Mutating a minibinder against a Knl1 RWD domain protein

The target is a Knl1 C-terminal RWD domain-containing protein.

Target sequence: MLHLTWLVCLCRELSDLEAQNEQMLVQMNQLKEEEKSCQELVEKYDFTEWEITEWREQQAVFNFLYDSIELTVVFGPPIDGDVFGEDPSRKIVSLNFESLLDEEKAPPSSCLVQRLIFQFIESQGCWQEKCPTLYYLPQVLHDVSLVVSRCRILGEEIEFLERWGGKFNLLKTAISDTRVKLLFSASTVFAKFEVTLSLSANYPSASLPFTVQNQIGNIGEEEVSAVLSSVPVGYHYLRRIVSLIHQNLLQDPR

Starting minibinder: MSELEKLKEELRRKAREFVRDFKSKISPQDALYILIFLLPQMKSLRAVKRAMKILDEIIEESR

The predicted pose of the binder on its target:
Amino acid sequence: MLHLTWLVCLCRELSDLEAQNEQMLVQMNQLKEEEKSCQELVEKYDFTEWEITEWREQQAVFNFLYDSIELTVVFGPPIDGDVFGEDPSRKIVSLNFESLLDEEKAPPSSCLVQRLIFQFIESQGCWQEKCPTLYYLPQVLHDVSLVVSRCRILGEEIEFLERWGGKFNLLKTAISDTRVKLLFSASTVFAKFEVTLSLSANYPSASLPFTVQNQIGNIGEEEVSAVLSSVPVGYHYLRRIVSLIHQNLLQDPR
Amino acid sequence: MSELEKLKEELRRKAREFVRDFKSKISPQDALYILIFLLPQMKSLRAVKRAMKILDEIIEESR
């Protein structure tokens, strides 16, 4: 005997609306006319943290970050039984993350983003222990997506500084391993110095360890530390650091 | 909310049609898993479109 309650509850969104579902069909038709006008906005926000690319009997494959990271999830034997009322308990045999980035062609900022993400992935230890069954897979996808999103935004911030850094007296932005080197040069205040910031997958949630190499003038770690201590962590943290160094240390005192 | 919700509703409709033949087929479990546990996290049209392709493949393999 089927349990009528779960069928009716499932249909509360799906099947009860079958009888009253004409309203939703009308809404869908009205929204079709907006499809063309919304394409530009969709393209700006069409980046997703993960996407399914394969689902077979033995495995599923997910991609992250413009298909540059691949997660392969290998399933154990199918479980026969009543699906109704049970949490998904099919075993996961393994989870394997693989970088698909072509490091010879990729910009340095993309390589940095990849390194930070894989440092996080490796720091978590055995993923199968965190995800022994399908019940846990959505959480794994979510946790990895948060890190990917933060690191992607960091990459975009570095690209912004590479392209527009001249407005902030930023002569050069260079990447070494997981560090960003920012060379500031302002002849109007007789200053040239390099700030090296250490990045992690926790960006932008924690302050950044840094060092300063002074080349011209008197700006050193004390001066930079005073500025950085006033910059709250969070959205566009790196860009805000550069902006405040420019504003507080590189402006003509007149 | 318009285009993404439209695609989510189309995916739900396909899943309902597939589940109607739920009896005796293993692939309905996979479709239900995707719909219940994965779809809520999908935040882009591209992710939903890829999921629709996967659901279509599951349905085709079930025939």

All structures and effects described here were computed by a prediction model, and none was measured.

The first step combined Arg16Gln, Tyr33Pro and Ala47Lys, and predicted binding was weaker than for the starting design. The model could not place the variant with confidence. Tyr33, in the binder's second helix, had rested against the target's Trp55, Pro88 and Leu134 and hydrogen bonded to the Leu134 backbone. Ala47 had touched the target's Thr48, while Arg16 had no regular partner. Proline removes the aromatic ring and tends to break helices, making it the natural suspect, though the mutations were not separated.

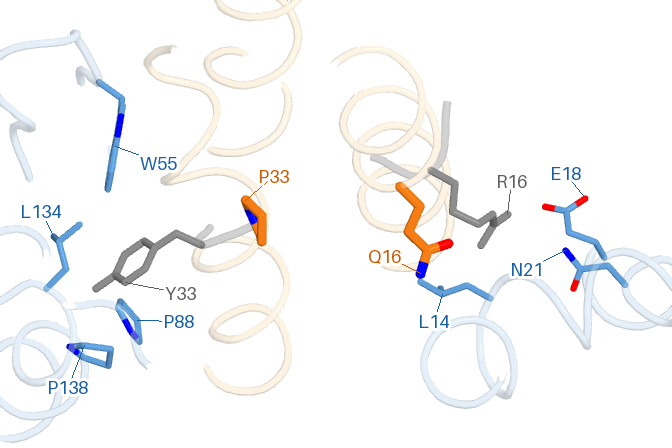
Tyr33Pro and Arg16Gln overlaid on the earlier pose near the target's Trp55, Pro88 and Leu134, with old side chains in gray, new ones in orange and target residues in blue. Throughout, dashed lines are the polar contacts of just the one model drawn; the text follows the consensus of the predictions, so the two can differ.

With Leu32Val, Ile34Leu and Ile36Lys, all in the second helix, predicted affinity went up. The binder shifted, bringing Val32 against the target's Phe84, which Leu32 had not engaged, and letting Lys36 graze the same ring. Leu34 gave up the contact Ile34 had made with the target's Trp55. Elsewhere, the binder's Arg50 reached the target's Thr53, and its Leu38 left Pro138. Covering the hydrophobic Phe84 may have helped, but no single mutation can be credited. This variant became the parent sequence.

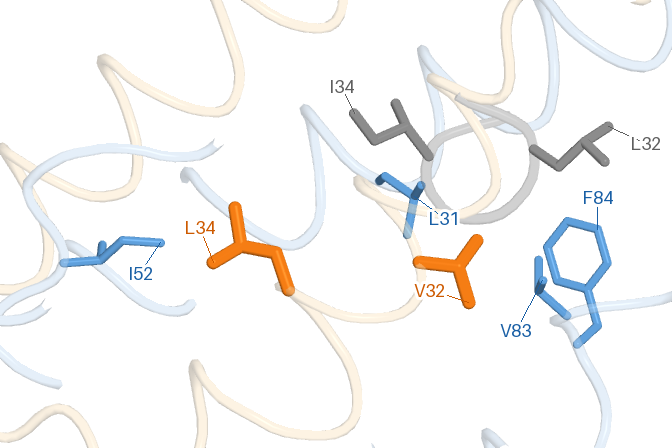
Leu32Val and Ile34Leu, with the old binder overlaid on the new pose, near the target's Ile52, Val83 and Phe84.

Together, Tyr33Trp, Arg50Asp and Leu55Val likely disfavored complex formation, and strongly. No reliable pose emerged. Tryptophan may have been too bulky for the space Tyr33 filled between the target's Trp55, Pro88 and Leu134. Arg50, in the third helix, had formed salt bridges with the target's Glu51 and Asp67, which an aspartate would be expected to repel. The binder's Leu55 had no lasting contact with the target.

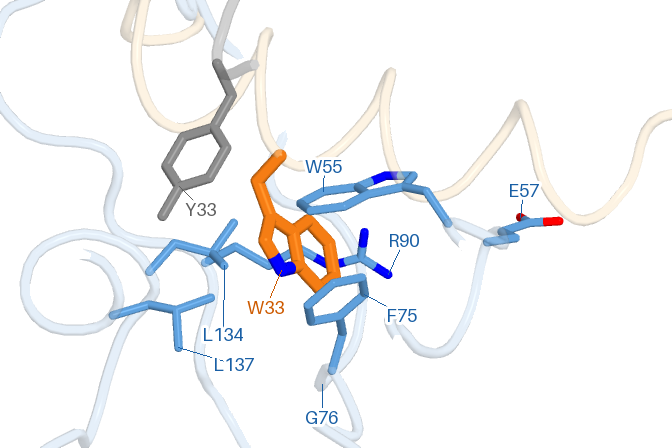
Tyr33Trp overlaid on the earlier pose, with the target's Trp55, Arg90, Leu134 and Leu137.

The next step paired Pro28Ala with Tyr33Phe, and modelled binding proved superior to that of the parent sequence. Phe33 lacked the hydroxyl and lost the hydrogen bond to the target's Leu134, but it still lay against Trp55, Pro88 and Leu134 and now also reached Leu137 and Pro138. That suggests a site where a well-fitted nonpolar ring matters more than the hydrogen bond. As the pose shifted, Ala28 met the target's Phe84, a contact Pro28 had lacked, and the binder's Ile26 met Pro78. Either mutation could have driven the gain, and both were carried forward.

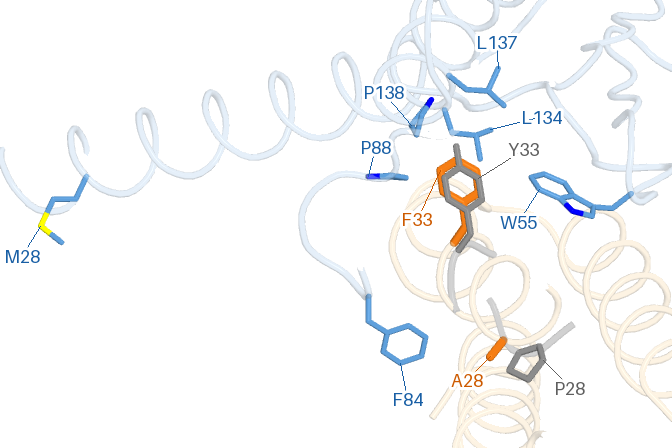
Tyr33Phe and Pro28Ala, with the target's Trp55, Phe84, Pro88, Leu134, Leu137 and Pro138.

Ile26Gly raised predicted affinity. Ile26, just ahead of Ala28 in the binder, had leaned on the target's Pro78, and glycine made no persistent contact in its place. The contacts do not explain this gain, although glycine may have let the backbone turn into the second helix more easily. Gly26 joined the parent sequence.

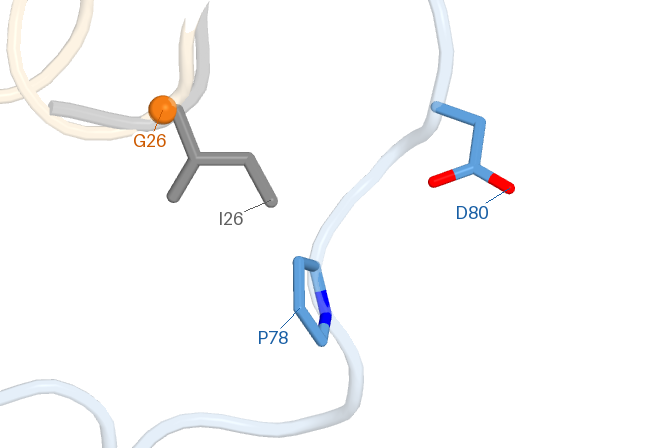
Ile26Gly beside the target's Pro78 and Asp80.

Met42Ser was predicted to hinder complex formation severely. Met42, in the loop between the second and third helices, had lain against the target's Trp50, and with serine the model found no convincing placement for the binder. Methionine is long and flexible enough to cover a tryptophan ring, whereas serine is short and polar. Since this mutation came alone, it points to a real need for nonpolar bulk here in the modelled complex.

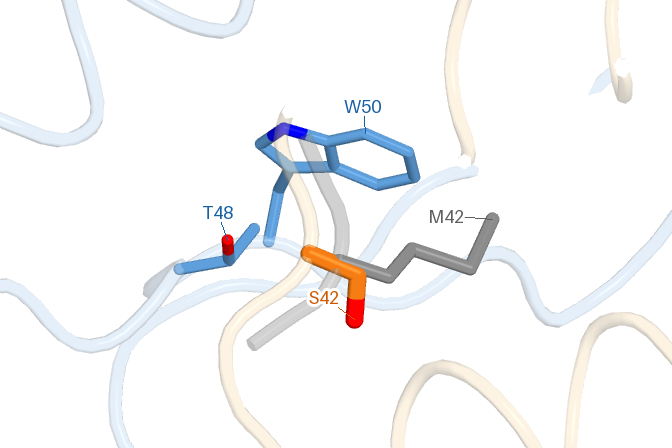
Met42Ser overlaid on the earlier pose, next to the target's Thr48 and Trp50.

A variant carrying Lys25Met, Phe33Met and Gln41Lys was far inferior to the parent sequence in computed binding. Its pose was uncertain. Lys25 had been free of the target, but Phe33 had filled the hydrophobic site, and methionine lacks its flat, rigid ring. Gln41 had rested on the target's Trp50 and hydrogen bonded to it and to the Pro138 backbone, with a further backbone hydrogen bond to Thr48. A glutamine amide can both donate and accept hydrogen bonds, while a lysine side chain only donates and brings a charge. Either of these two replacements could account for the loss.

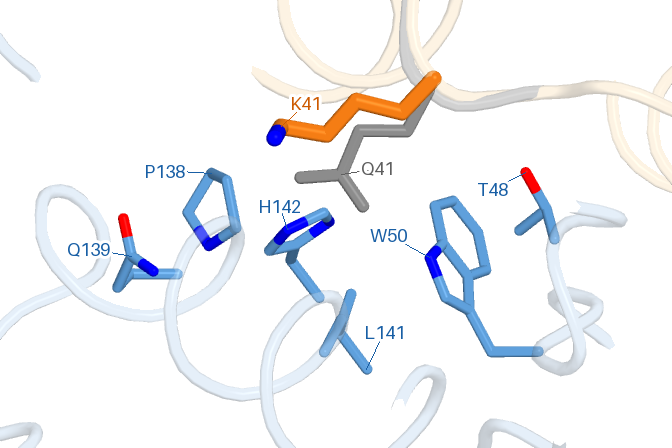
Gln41Lys overlaid on the earlier pose, among the target's Thr48, Trp50, Pro138 and His142.

Predicted affinity fell sharply with Lys23Leu. Lys23, in the loop after the binder's first helix, had no consistent target partner, whereas Leu23 touched the target's Phe84. The contacts leave the drop unexplained, and they show that an extra hydrophobic contact does not guarantee a better prediction.

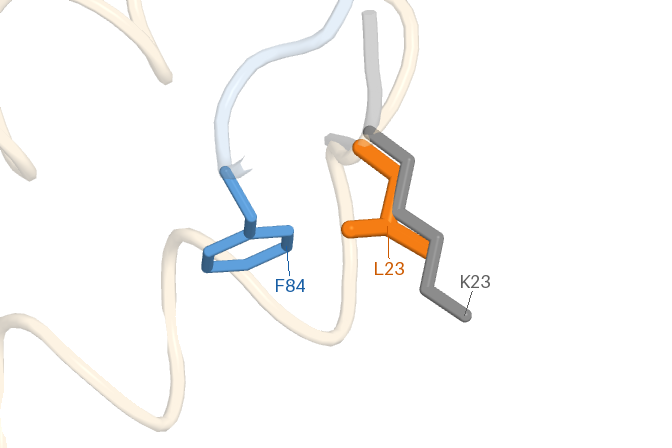
Lys23Leu near the target's Phe84.

Arg46Glu likely worked strongly against complex formation. Arg46, in the third helix, had made salt bridges with the target's Glu51 and Asp67, and glutamate engaged neither. The binder moved, losing the hydrogen bond from its Gln41 to Trp50 and the salt bridge from its Arg50 to Asp67. A new salt bridge from the binder's Asp30 to Arg90 and a contact from its Phe37 to Pro138 did not compensate. This acidic patch of the target appears to need a positive partner.

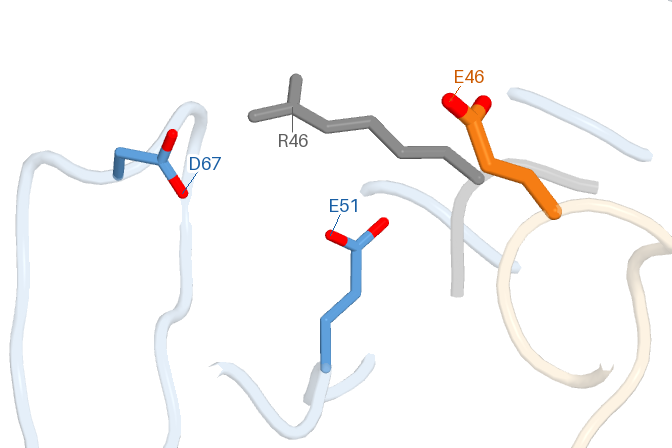
Arg46Glu, with the target's Glu51 and Asp67.

The step combining Phe22Trp, Lys25Met and Asp30Tyr gave modelled binding about equal to that of the parent sequence. Trp22 and Met25 reached the target's Phe84 and Val83, respectively, from loop positions that had been unengaged. Tyr30 lost the hydrogen bond Asp30 had made to the target's Trp55, but stayed against that ring and added Ile52. The binder's Gln29 also picked up Trp55, Gly85 and a hydrogen bond to Arg90. Meanwhile, the binder's Val19, Phe33 and Leu38 came away from Phe84, Pro88 and Phe62, respectively. Gains and losses may have cancelled, and the parent sequence was retained.

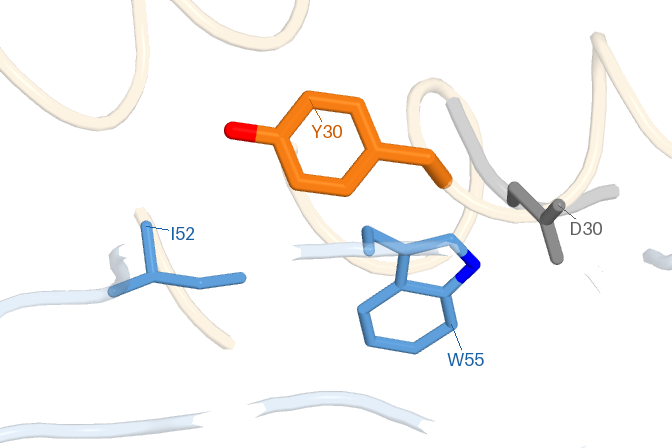
Asp30Tyr, with the target's Ile52 and Trp55.

With Lys43Ile, predicted affinity dropped steeply. Lys43, next to Met42 in the binder's loop, had formed a salt bridge with the target's Asp46 and a backbone hydrogen bond to Thr48. Ile43 had neither and touched the target's Phe47 instead. The nonpolar contact seems to have been a poor substitute for polar bonds that held the two loops together.

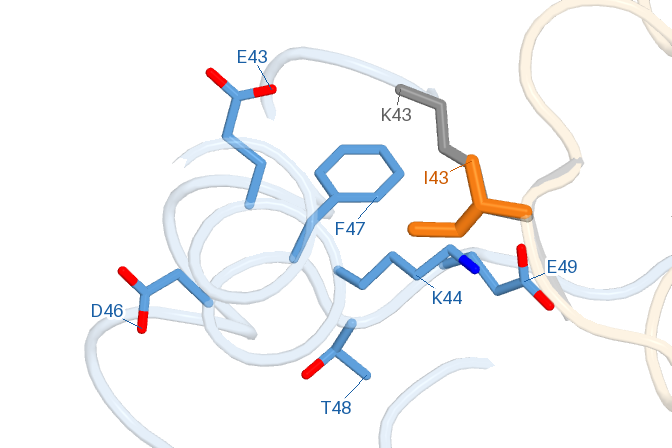
Lys43Ile beside the target's Asp46, Phe47 and Thr48.

Arg46Ala together with Ala47Leu was predicted to be highly unfavorable for the complex. The binder adopted a different pose. Ala46 could not replace the salt bridges to the target's Glu51 and Asp67, and where Ala47 had only brushed Trp50 and Glu51, Leu47 lay against the target's Leu31 and Glu34. Loss of the arginine fits the Arg46Glu result, though the larger residue at 47 may also have displaced the helix.

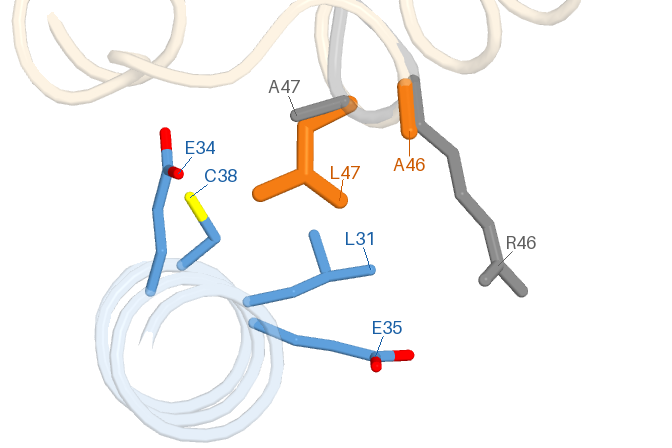
Ala47Leu and Arg46Ala, with the old binder overlaid on the new pose, near the target's Leu31, Glu34 and Glu35.

Set against the parent sequence, the Gln29Ile, Lys36Asn and Arg50Met variant had much weaker predicted binding. Ile29 touched the target's Val83, where Gln29 had skimmed Ile79, and position 36 stayed clear of the target. The binder's Phe37 gained Pro138. Met50 kept the contacts Arg50 had made with the target's Glu51 and Thr53, but not the salt bridges to Glu51 and Asp67. This suggests that a long side chain without the charge is insufficient, although the other mutations may have contributed.

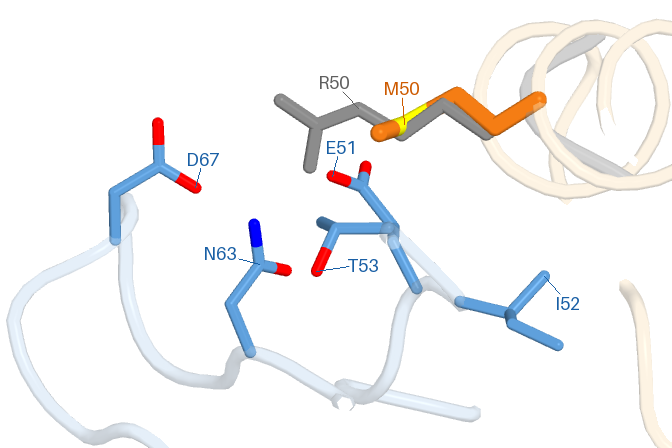
Arg50Met, with the target's Glu51, Thr53 and Asp67.

Computed affinity went far down for Leu38Phe with Arg50Ala. The model could not settle on a pose. Leu38, in the second helix, had fitted against the target's Trp50 and Phe62, where a phenylalanine might be crowded. Ala50 once again removed the charge facing Glu51 and Asp67, so the loss cannot be pinned on the larger ring.

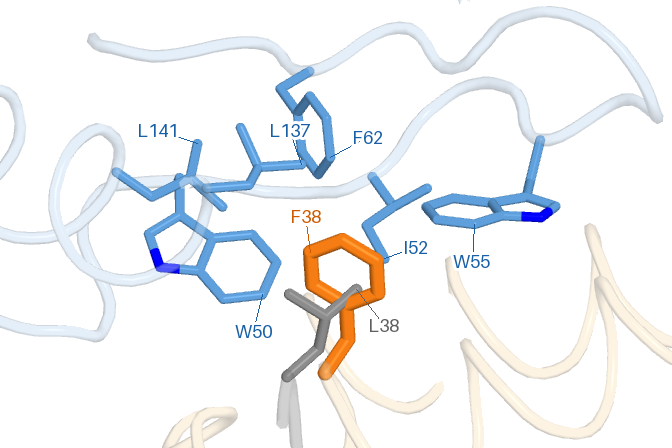
Leu38Phe, with the target's Trp50, Ile52, Trp55 and Phe62.

Phe37Ile and Ile58Glu together likely impaired complex formation greatly. The binder's position was again unresolved. Phe37 had covered the target's Pro88, and Ile58, in the third helix, had lightly touched Trp55. Aromatic rings pair well with proline, while isoleucine offers no flat face and is less suited to that role. Glu58 also put a charge in a formerly nonpolar spot, so either change could have been responsible.

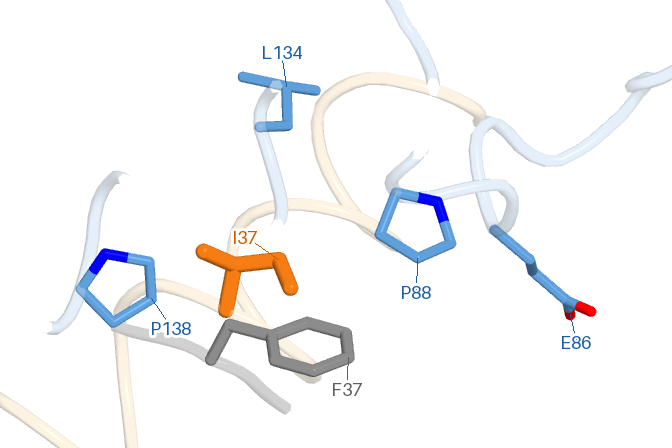
Phe37Ile, with the target's Glu86, Pro88, Leu134 and Pro138.

The best design overall was the one reached with Ile26Gly, which also carried Pro28Ala, Leu32Val, Tyr33Phe, Ile34Leu and Ile36Lys. Its predicted binding was far better than that of the starting design, and its interface was modelled with confidence.

Final minibinder: MSELEKLKEELRRKAREFVRDFKSKGSAQDAVFLLKFLLPQMKSLRAVKRAMKILDEIIEESR

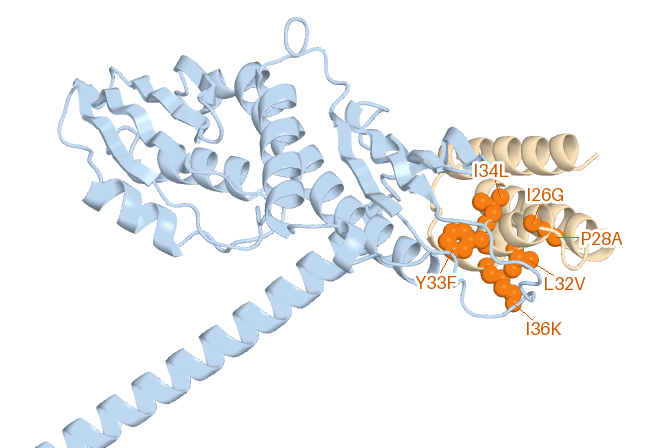
The whole final complex, with the target in pale blue, the binder in pale orange and the side chains that differ from the start as orange spheres.

For this target, the predictions favor a nonpolar face with polar anchors beside it. Phenylalanine at binder position 33 suited the site formed by the target's Trp55, Pro88, Leu134, Leu137 and Pro138, while variants containing proline, tryptophan or methionine there fared worse, always alongside other mutations. The binder's Phe37 covered Pro88, its Leu38 and Met42 covered Trp50, and its Val19, Ala28 and Val32 gathered around Phe84. Its Asp30 and Ile54 both met Trp55, and glycine was preferred to isoleucine at 26.

The favored polar anchors are Gln41, bonding to the target's Trp50 and backbone, Lys43, facing the target's Asp46, and Arg46 and Arg50, facing its Glu51 and Asp67. The predictions argue against neutralizing or reversing those positive charges, putting a small polar residue at 42, or placing leucine at 23. Adding hydrophobic contacts around the edge did not reliably help, and every variant predicted to improve kept the charged residues at 43, 46 and 50.